# Side-chain swaps in a nanobody against RelE

A glutamate near the C-terminus of RelE, an addiction module toxin from Alphaproteobacteria, projects from a helix to meet an isoleucine and a tryptophan of the starting nanobody. The site extends over neighboring strands and loops. All structures and outcomes here are computed, and none has been measured experimentally.

Target sequence: MKIVRTKRYLKDLKRIRATEAEADAIDQAIAAMPEAGDVIEGLRGVRKIRFALRNKGKSGGGRAIYLLMIGDDLAILLTAYAKNEKSDLTPADRKAILAVLKELSDD

Starting nanobody: QLQLVESGGGLVQAGGSMRLSCAASGTYIGVAVGWHRQAPGKQRELVAKIVSGRTSYDDSVKGRFTISRDNTKNTVYLQMNSLKVEDTAVYYCAAIDIYFLEWGYWGQGTQVTVSS

Backbone model:
């Protein structure tokens, strides 16, 4: 499984101060079980997984948002956030995700 | 780094057919590829794309143009049938740069001229 980190995802990892080891663990978790992430309703099949952040504790960890393209053996990491900065994607986040997916959609 | 080179353009009479090719080199072209065109005095517009094996077309070319790809040759094609004078444009092959999620790789373009 090929994992691609987008520019926005890398910016988000820096903002939440995820270490390289924590970023690698996200990639490994997706590669090991690509379909384990929860499908987010209304976001064209985009998925969410939880991950640990050492500076946030286990219960206050992070979320990684990714698109899985099974037929291409590819996962695209779109955005990430720490749970202590927000509990879920905002309407603005959802709109931004849908805007970047426009080029990858059939519409 | 990914490089795209178009070929197959030229002069053709209205009602004719033409096949454009886009050879990719340096790396795999990716999961999202397409053809754009720019007519004189107009903005560049998407004509056809393939995303993860699914094709889509601008309404002005549906039923006349077919986009396809051969992954073993790292090549993308545009078969253009029933050509009209209004299809006259420079045609560009493009691929999505997944890092930016935008059309980030472009060929130099090939001229297609449809005469009446």
């Amino acid at each position: 499984m090929k994992i691609v980190r987008t520019k926005r995802y890398l910016k988000d990892l820096k903002r939440i101060r995820a270490t390289e080891a924590e970023a690698d663990a996200i990639d490994q978790a997706i590669a090991a079980m690509p379909e384990a992430g929860d499908v987010i309703e209304g976001l064209r099949g985009v998925r969410k997984i939880r991950f640990a952040l050492r500076n946030k504790g286990k219960s206050g960890g992070g979320r990684a948002i990714y698109l899985l393209m099974i037929g291409d053996d590819l996962a695209i990491l779109l955005t990430a956030y720490a749970k202590n900065e927000k509990s879920d994607l905002t309407p603005a986040d959802r709109k931004a995700i849908l805007a970047v997916l426009k080029e990858l959609s059939d519409d | 780094q990914l490089q795209l080179v178009e070929s197959g353009g030229g002069l053709v009479q209205a009602g004719g057919s033409m096949r454009l090719s886009c050879a990719a080199s340096g790396t795999y072209i990716g999961v999202a590829v397409g053809w754009h065109r720019q007519a004189p005095g107009k903005q560049r517009e998407l004509v056809a794309k393939i995303v993860s094996g699914r094709t889509s077309y601008d309404d002005s070319v549906k039923g006349r143009f077919t986009i396809s790809r051969d992954n073993t040759k790292n090549t993308v094609y545009l078969q253009m049938n029933s050509l009209k004078v209004e299809d006259t444009a420079v045609y560009y092959c493009a691929a999505i740069d997944i890092y930016f999620l935008e059309w980030g790789y472009w060929g130099q373009g090939t001229q297609v001229t449809v005469s009446s």

Residues are numbered sequentially along each chain, without an antibody numbering scheme. Each candidate makes its swaps in the incumbent, the best nanobody so far.

## K49T

The binder's K49, in CDR2, hydrogen-bonds to the backbone of target S105. Threonine here is predicted to destabilize the complex greatly, and no reliable binding mode emerges. It is probably too short to reach the backbone as lysine does.

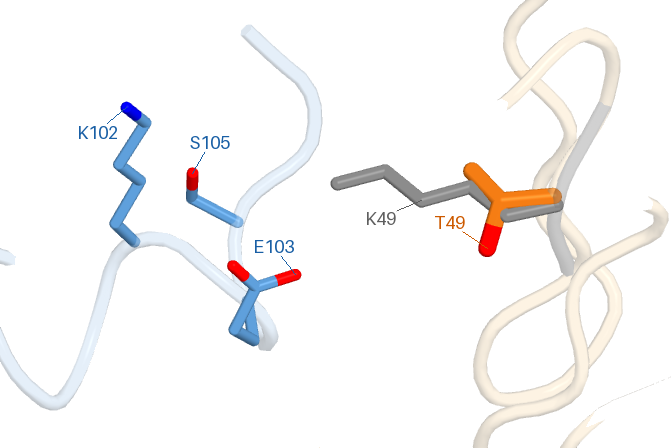
K49T laid onto the incumbent's pose, with the old side chain gray, the new one orange, and target K102, E103 and S105 blue. Throughout, dashed lines are the polar contacts of just the one model drawn; only those that persist from model to model count as bonds in the text.

## V31W and I96R

V31 in CDR1 rests against target M69, D72 and L74, while I96 in CDR3 touches target E103. The calculation strongly disfavors the pair and cannot place the nanobody confidently. Arginine could in principle pair with the glutamate, but its charge or tryptophan's bulk may fit poorly.

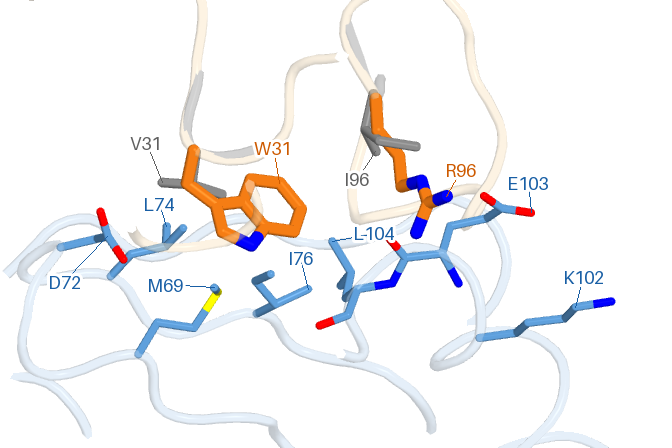
V31W and I96R laid onto the incumbent's pose near target M69, D72, L74 and E103.

## K49L and W103L

This candidate replaces K49, the partner of target S105, and CDR3's W103, which lies against target E103 and hydrogen-bonds to it. A large destabilization is predicted, with no dependable pose. Leucine's side chain can supply neither hydrogen bond, a plausible cause.

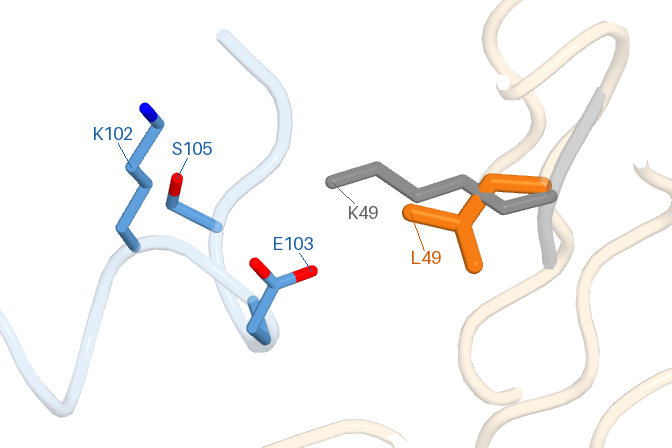
K49L overlaid on the incumbent's pose beside target K102, E103 and S105.

## I98S

I98 in CDR3 covers V4 and I76 on the target's strands. Serine is heavily disfavored, leaving the binding mode uncertain. These nonpolar target residues likely need a larger, hydrophobic partner.

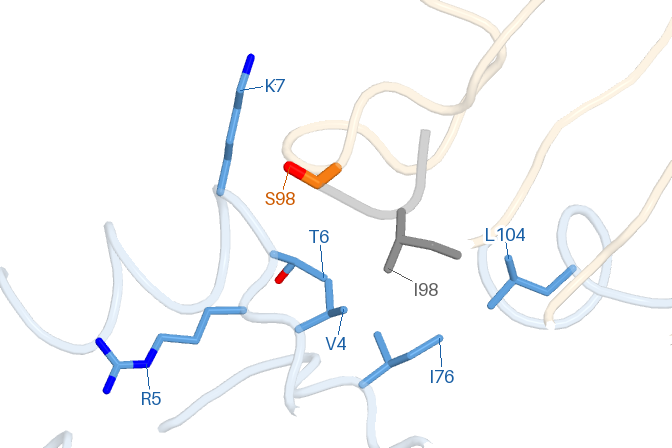
I98S with target V4, I76 and their neighbors.

## V31A, K49Y and L101V

V31 touches target M69, D72 and L74, K49 bonds to target S105, and CDR3's L101 contacts target T6 and V100. Together the swaps are predicted to destabilize the complex severely. No trustworthy pose remains to distinguish lost packing from the loss of lysine.

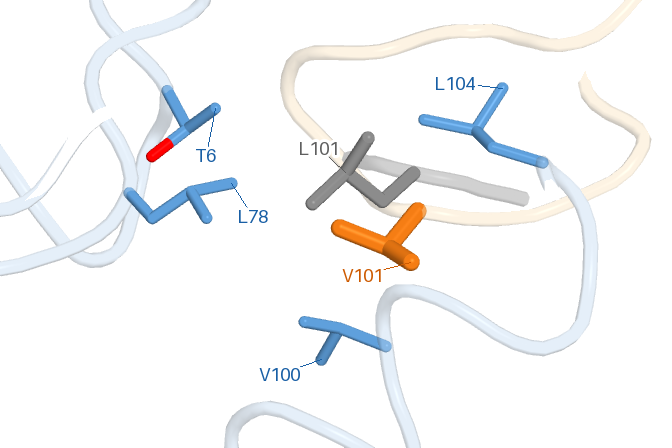
L101V laid onto the incumbent's pose among target T6, L78, V100 and L104.

## V31K, V51W and Y99E

V31 sits by target M69, and CDR2's V51 by target L104. Y99 in CDR3 lies along target T6, K7 and L10, sharing a backbone hydrogen bond with K7. The calculation strongly disfavors this candidate and finds no convincing placement. New charges and a bulky ring may each disrupt packing.

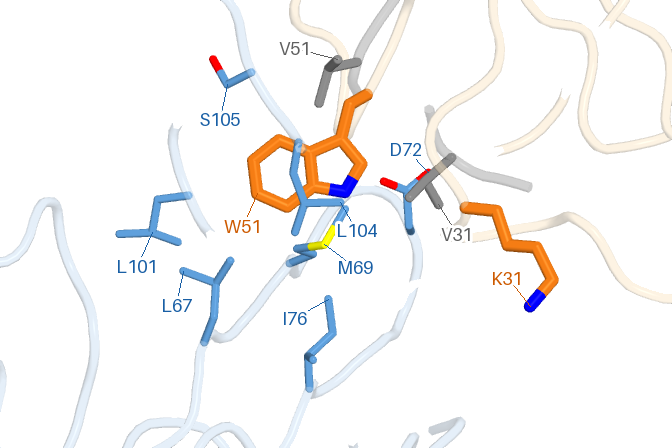
V51W and V31K with target M69, D72, L104 and nearby residues.

## W103R

Here W103, which contacts target E103, changes alone. Arginine is predicted to destabilize the complex greatly, and the pose becomes unreliable. An opposite charge apparently cannot replace the indole's combination of a flat surface and a hydrogen-bond donor.

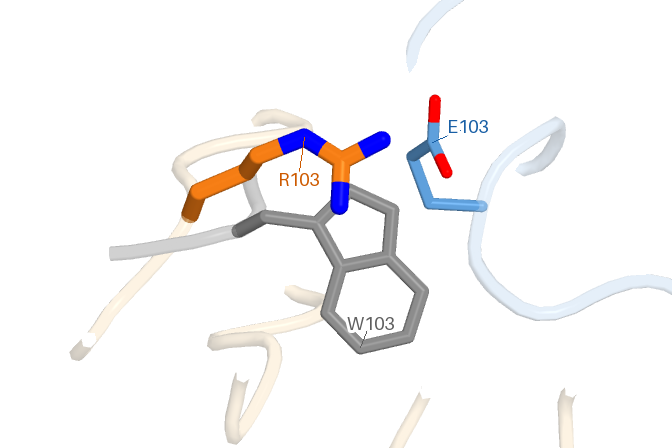
W103R overlaid on the incumbent's pose beside target E103.

## Y28A, I98M and F100T

Y28 in CDR1 has no consistent target contact, whereas I98 touches target V4 and I76, and CDR3's F100 touches target K7. The combination is favored by the calculation and becomes the incumbent.

M98 keeps the contact with target I76, which binder L101 now also reaches. Neither A28 nor T100 steadily touches RelE. CDR3 may settle better against the strands, but no single swap can take the credit.

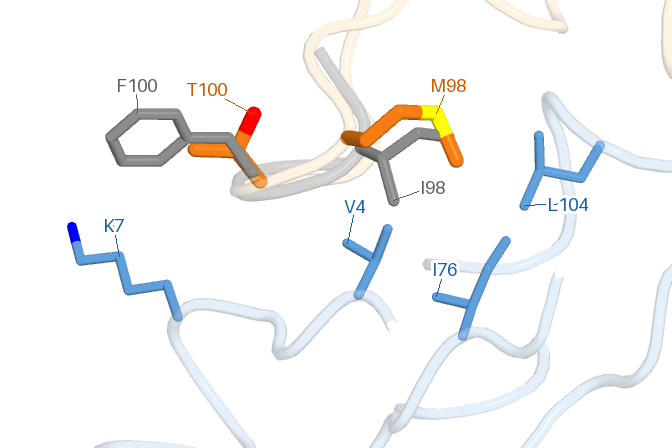
I98M and F100T with target V4, K7, I76 and L104.

## S52Q

S52 in CDR2 hydrogen-bonds to target D72. Glutamine is disfavored, so serine stays. Q52 preserves the bond and adds packing against target M69, so the contacts do not explain the result. Ordering a longer side chain may carry a cost.

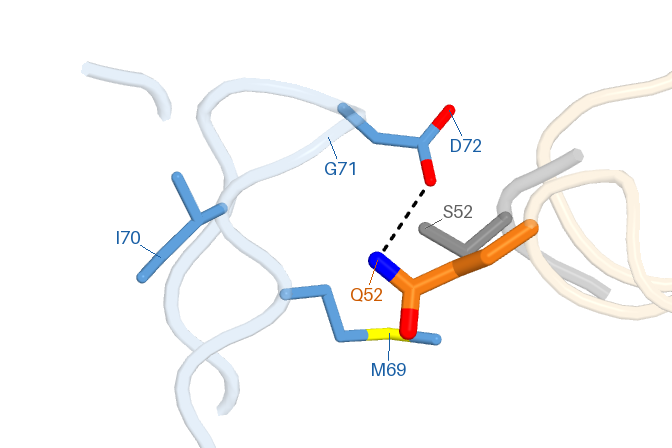
S52Q beside target M69, I70, G71 and D72.

## V31N, S56N and I96K

V31 and I96 meet the target around D72 and E103 respectively, while CDR2's S56 makes no lasting contact. The prediction is a much less stable complex without a clear pose. Putting polar groups at two packing positions is a possible cause.

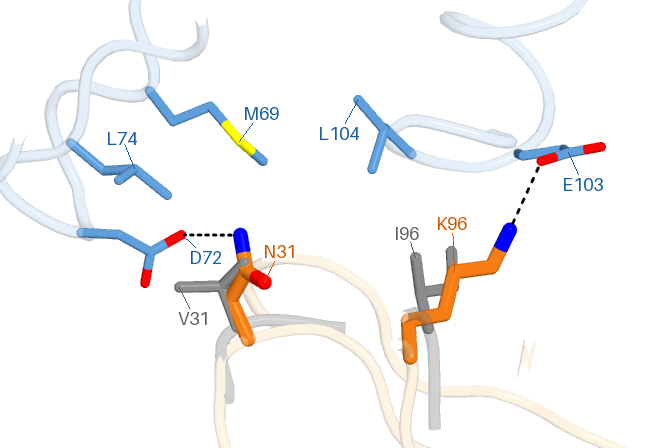
V31N and I96K with target M69, D72, L74, E103 and L104.

## M98L

The incumbent's M98 leans on target I76. Leucine is predicted to stabilize the complex and is carried forward. L98 packs against target V4 instead, while binder L101 loses a contact with target L104. Branched and less flexible than methionine, leucine may fit this nonpolar surface at a lower entropic cost.

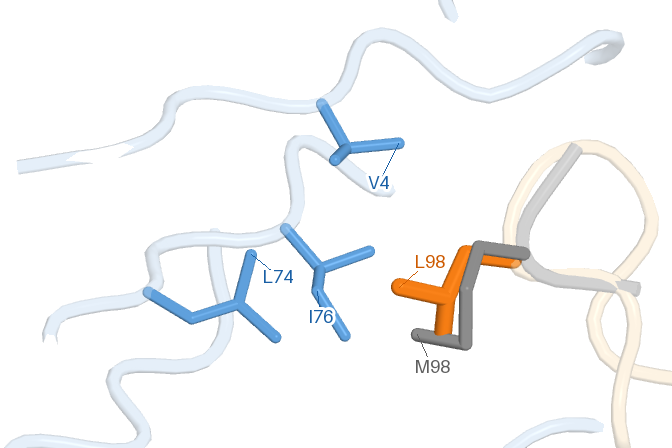
M98L with target V4, L74 and I76.

## S52T, L101Y and W103F

S52 bonds to target D72, L101 touches target T6, I76 and V100, and W103 engages target E103. This set is strongly disfavored and yields no reliable structure of the complex. Tyrosine may crowd the leucine's site, and phenylalanine lacks tryptophan's hydrogen-bond donor.

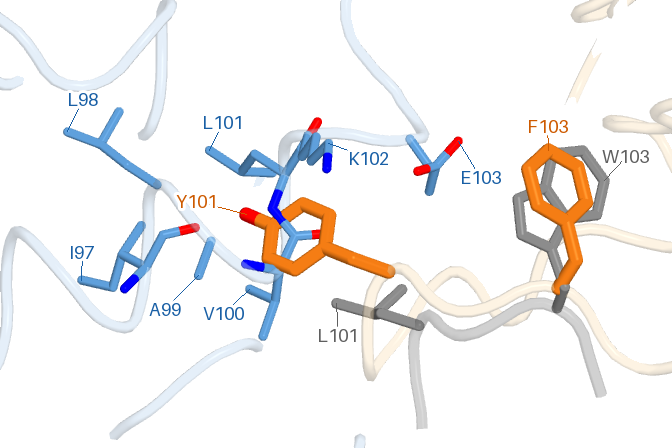
L101Y and W103F laid onto the incumbent's pose beside target residues I97 through E103.

## L98K

L98 contacts target V4. With lysine, predicted stability falls sharply and the nanobody's placement is uncertain. As with serine, the likely problem is polarity against a hydrophobic patch, here compounded by charge.

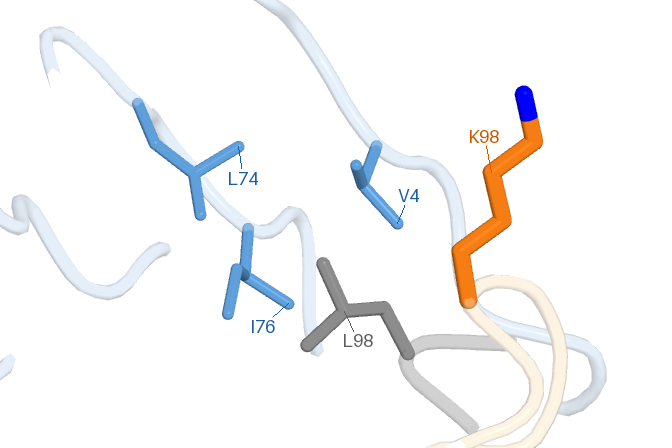
L98K with target V4, L74 and I76.

## I96Y, Y99F and T100D

I96 touches target E103, Y99 lines target T6, K7 and L10, and T100 has no regular partner. The calculation disfavors the trio by a wide margin. Without a credible pose the cause is unresolved, though the new hydroxyl at 96 or charge at 100 could be responsible.

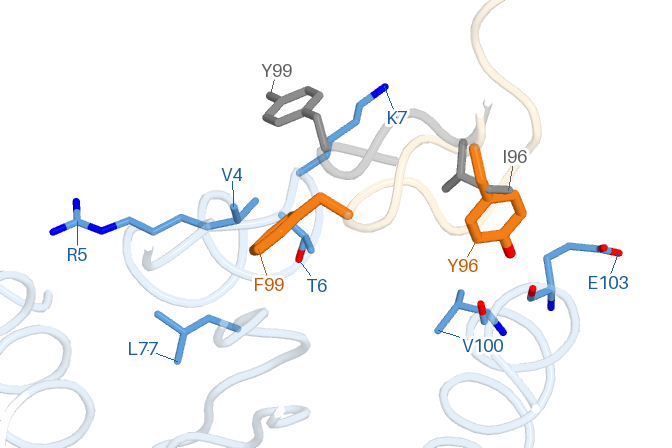
Y99F and I96Y overlaid on the incumbent's pose near target T6, K7, V100 and E103.

## V51L, S52V and L101H

V51 meets target L104, S52 bonds to target D72, and L101 sits among target T6, I76 and V100. These swaps are predicted to be highly destabilizing, and the binding mode is unresolved. Valine removes serine's hydroxyl and histidine brings polarity to a largely nonpolar site, either of which could matter.

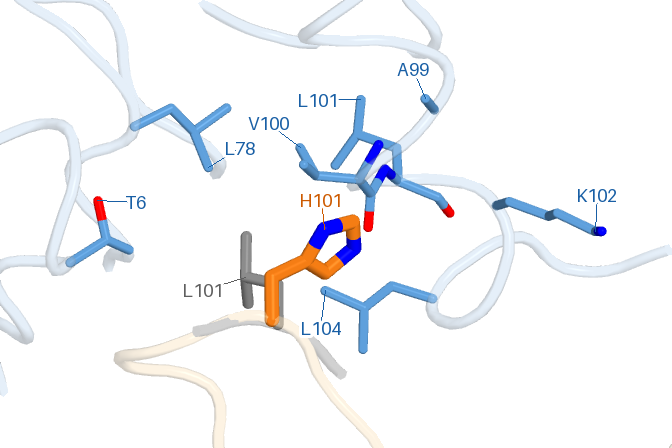
L101H laid onto the incumbent's pose among target T6, L78, V100 and L104.

## V31I, V51I and L101R

The two valines lie by target D72 and L104, and binder L101 by target T6, I76 and V100. The candidate is heavily disfavored, with no secure placement. Burying arginine is a plausible penalty, although the two conservative swaps cannot be cleared.

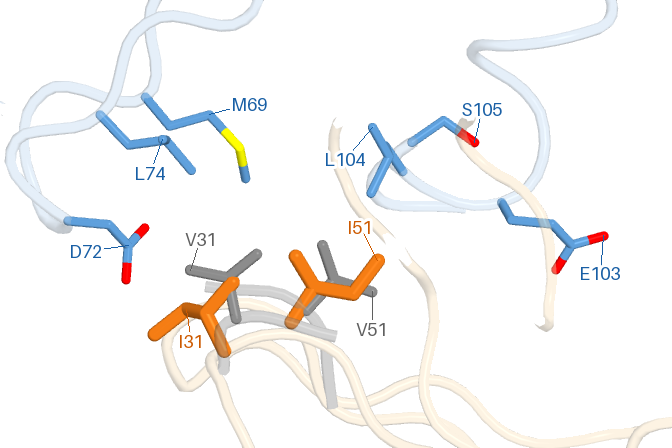
V31I and V51I overlaid on the incumbent's pose near target M69, D72, L74 and L104.

## I96F and Y99F

I96 rests on target E103, and Y99 on target T6, K7 and L10. The two phenylalanines are predicted to stabilize the complex, and both enter the incumbent.

F96 spans target E103 and L104, while F99 retains tyrosine's contacts, including the backbone bond. Binder L98 gains target I76, and W103 loses its packing against target E103. Broader nonpolar coverage may explain the gain. The disfavored I96Y, Y99F and T100D candidate differs only by a hydroxyl at 96 and aspartate at 100, which implicates one or both.

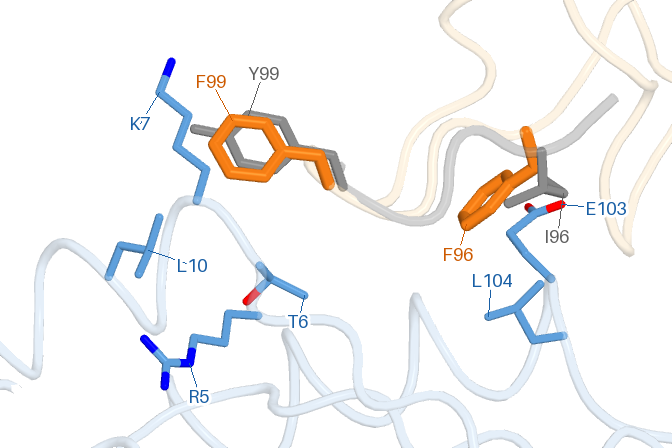
Y99F and I96F with target T6, K7, L10, E103 and L104.

## V51S

V51 packs against target L104. Serine is predicted to destabilize the complex, so valine remains. S51 still touches L104 and hydrogen-bonds to its backbone, and binder L98 also reaches L104, but binder R54 loses its packing against target D106. The new bond may not repay that loss and the cost of stripping water from a hydroxyl.

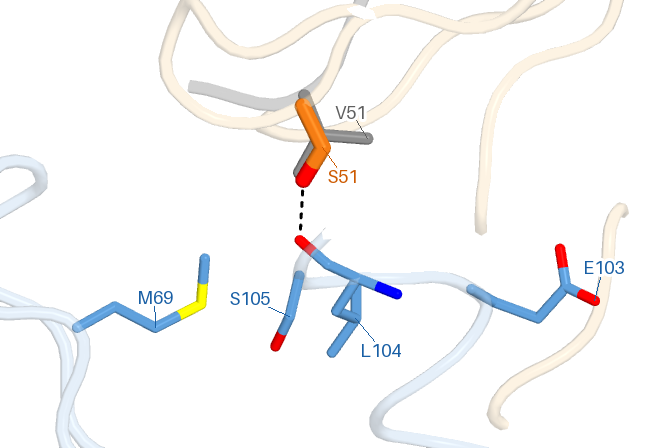
V51S with target M69, E103, L104 and S105.

## What RelE wants from a binder

The best design carries Y28A, I96F, I98L, Y99F and F100T. It is strongly favored over the start by the calculation, and its interface is predicted with confidence.

Final nanobody: QLQLVESGGGLVQAGGSMRLSCAASGTAIGVAVGWHRQAPGKQRELVAKIVSGRTSYDDSVKGRFTISRDNTKNTVYLQMNSLKVEDTAVYYCAAFDLFTLEWGYWGQGTQVTVSS

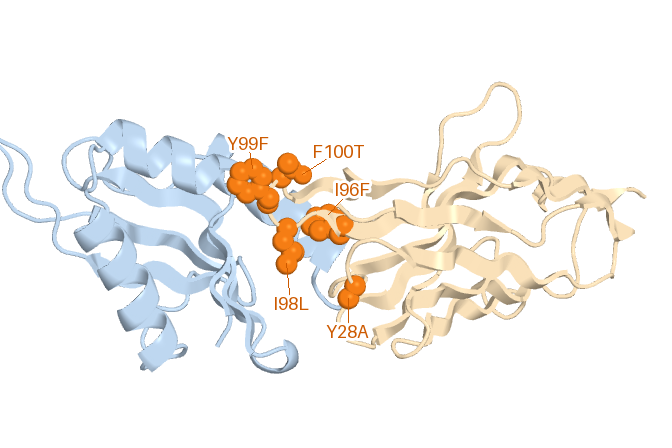
The final complex, with RelE pale blue, the nanobody pale orange, and side chains that differ from the start as orange spheres.

The predictions favor a hydrophobic CDR3 at the center of the interface. L98 covers target V4, L74 and I76, L101 meets target T6, L78 and V100, and F96 spans target E103 and L104. F99 lines target T6, K7 and L10 and bonds to K7 through its backbone, with no need for a hydroxyl. Binder positions 28 and 100 can do without aromatic rings.

Around this center, the predictions favor well-placed polar partners. S52 hydrogen-bonds to target D72, W103 hydrogen-bonds to target E103, and R54 forms a salt bridge with target D106. In the final model, K49 forms a salt bridge with target E103 and bonds to the backbone of target K102 and E103. Compact valines at 31 and 51 rest against target D72 and L104.

The single swaps show most clearly what the predictions disfavor: serine or lysine at 98, threonine at 49 and arginine at 103, and less severely glutamine at 52 and serine at 51. Replacements at 31 and 101 appear only in disfavored combinations, so the case for keeping valine and leucine there is less direct.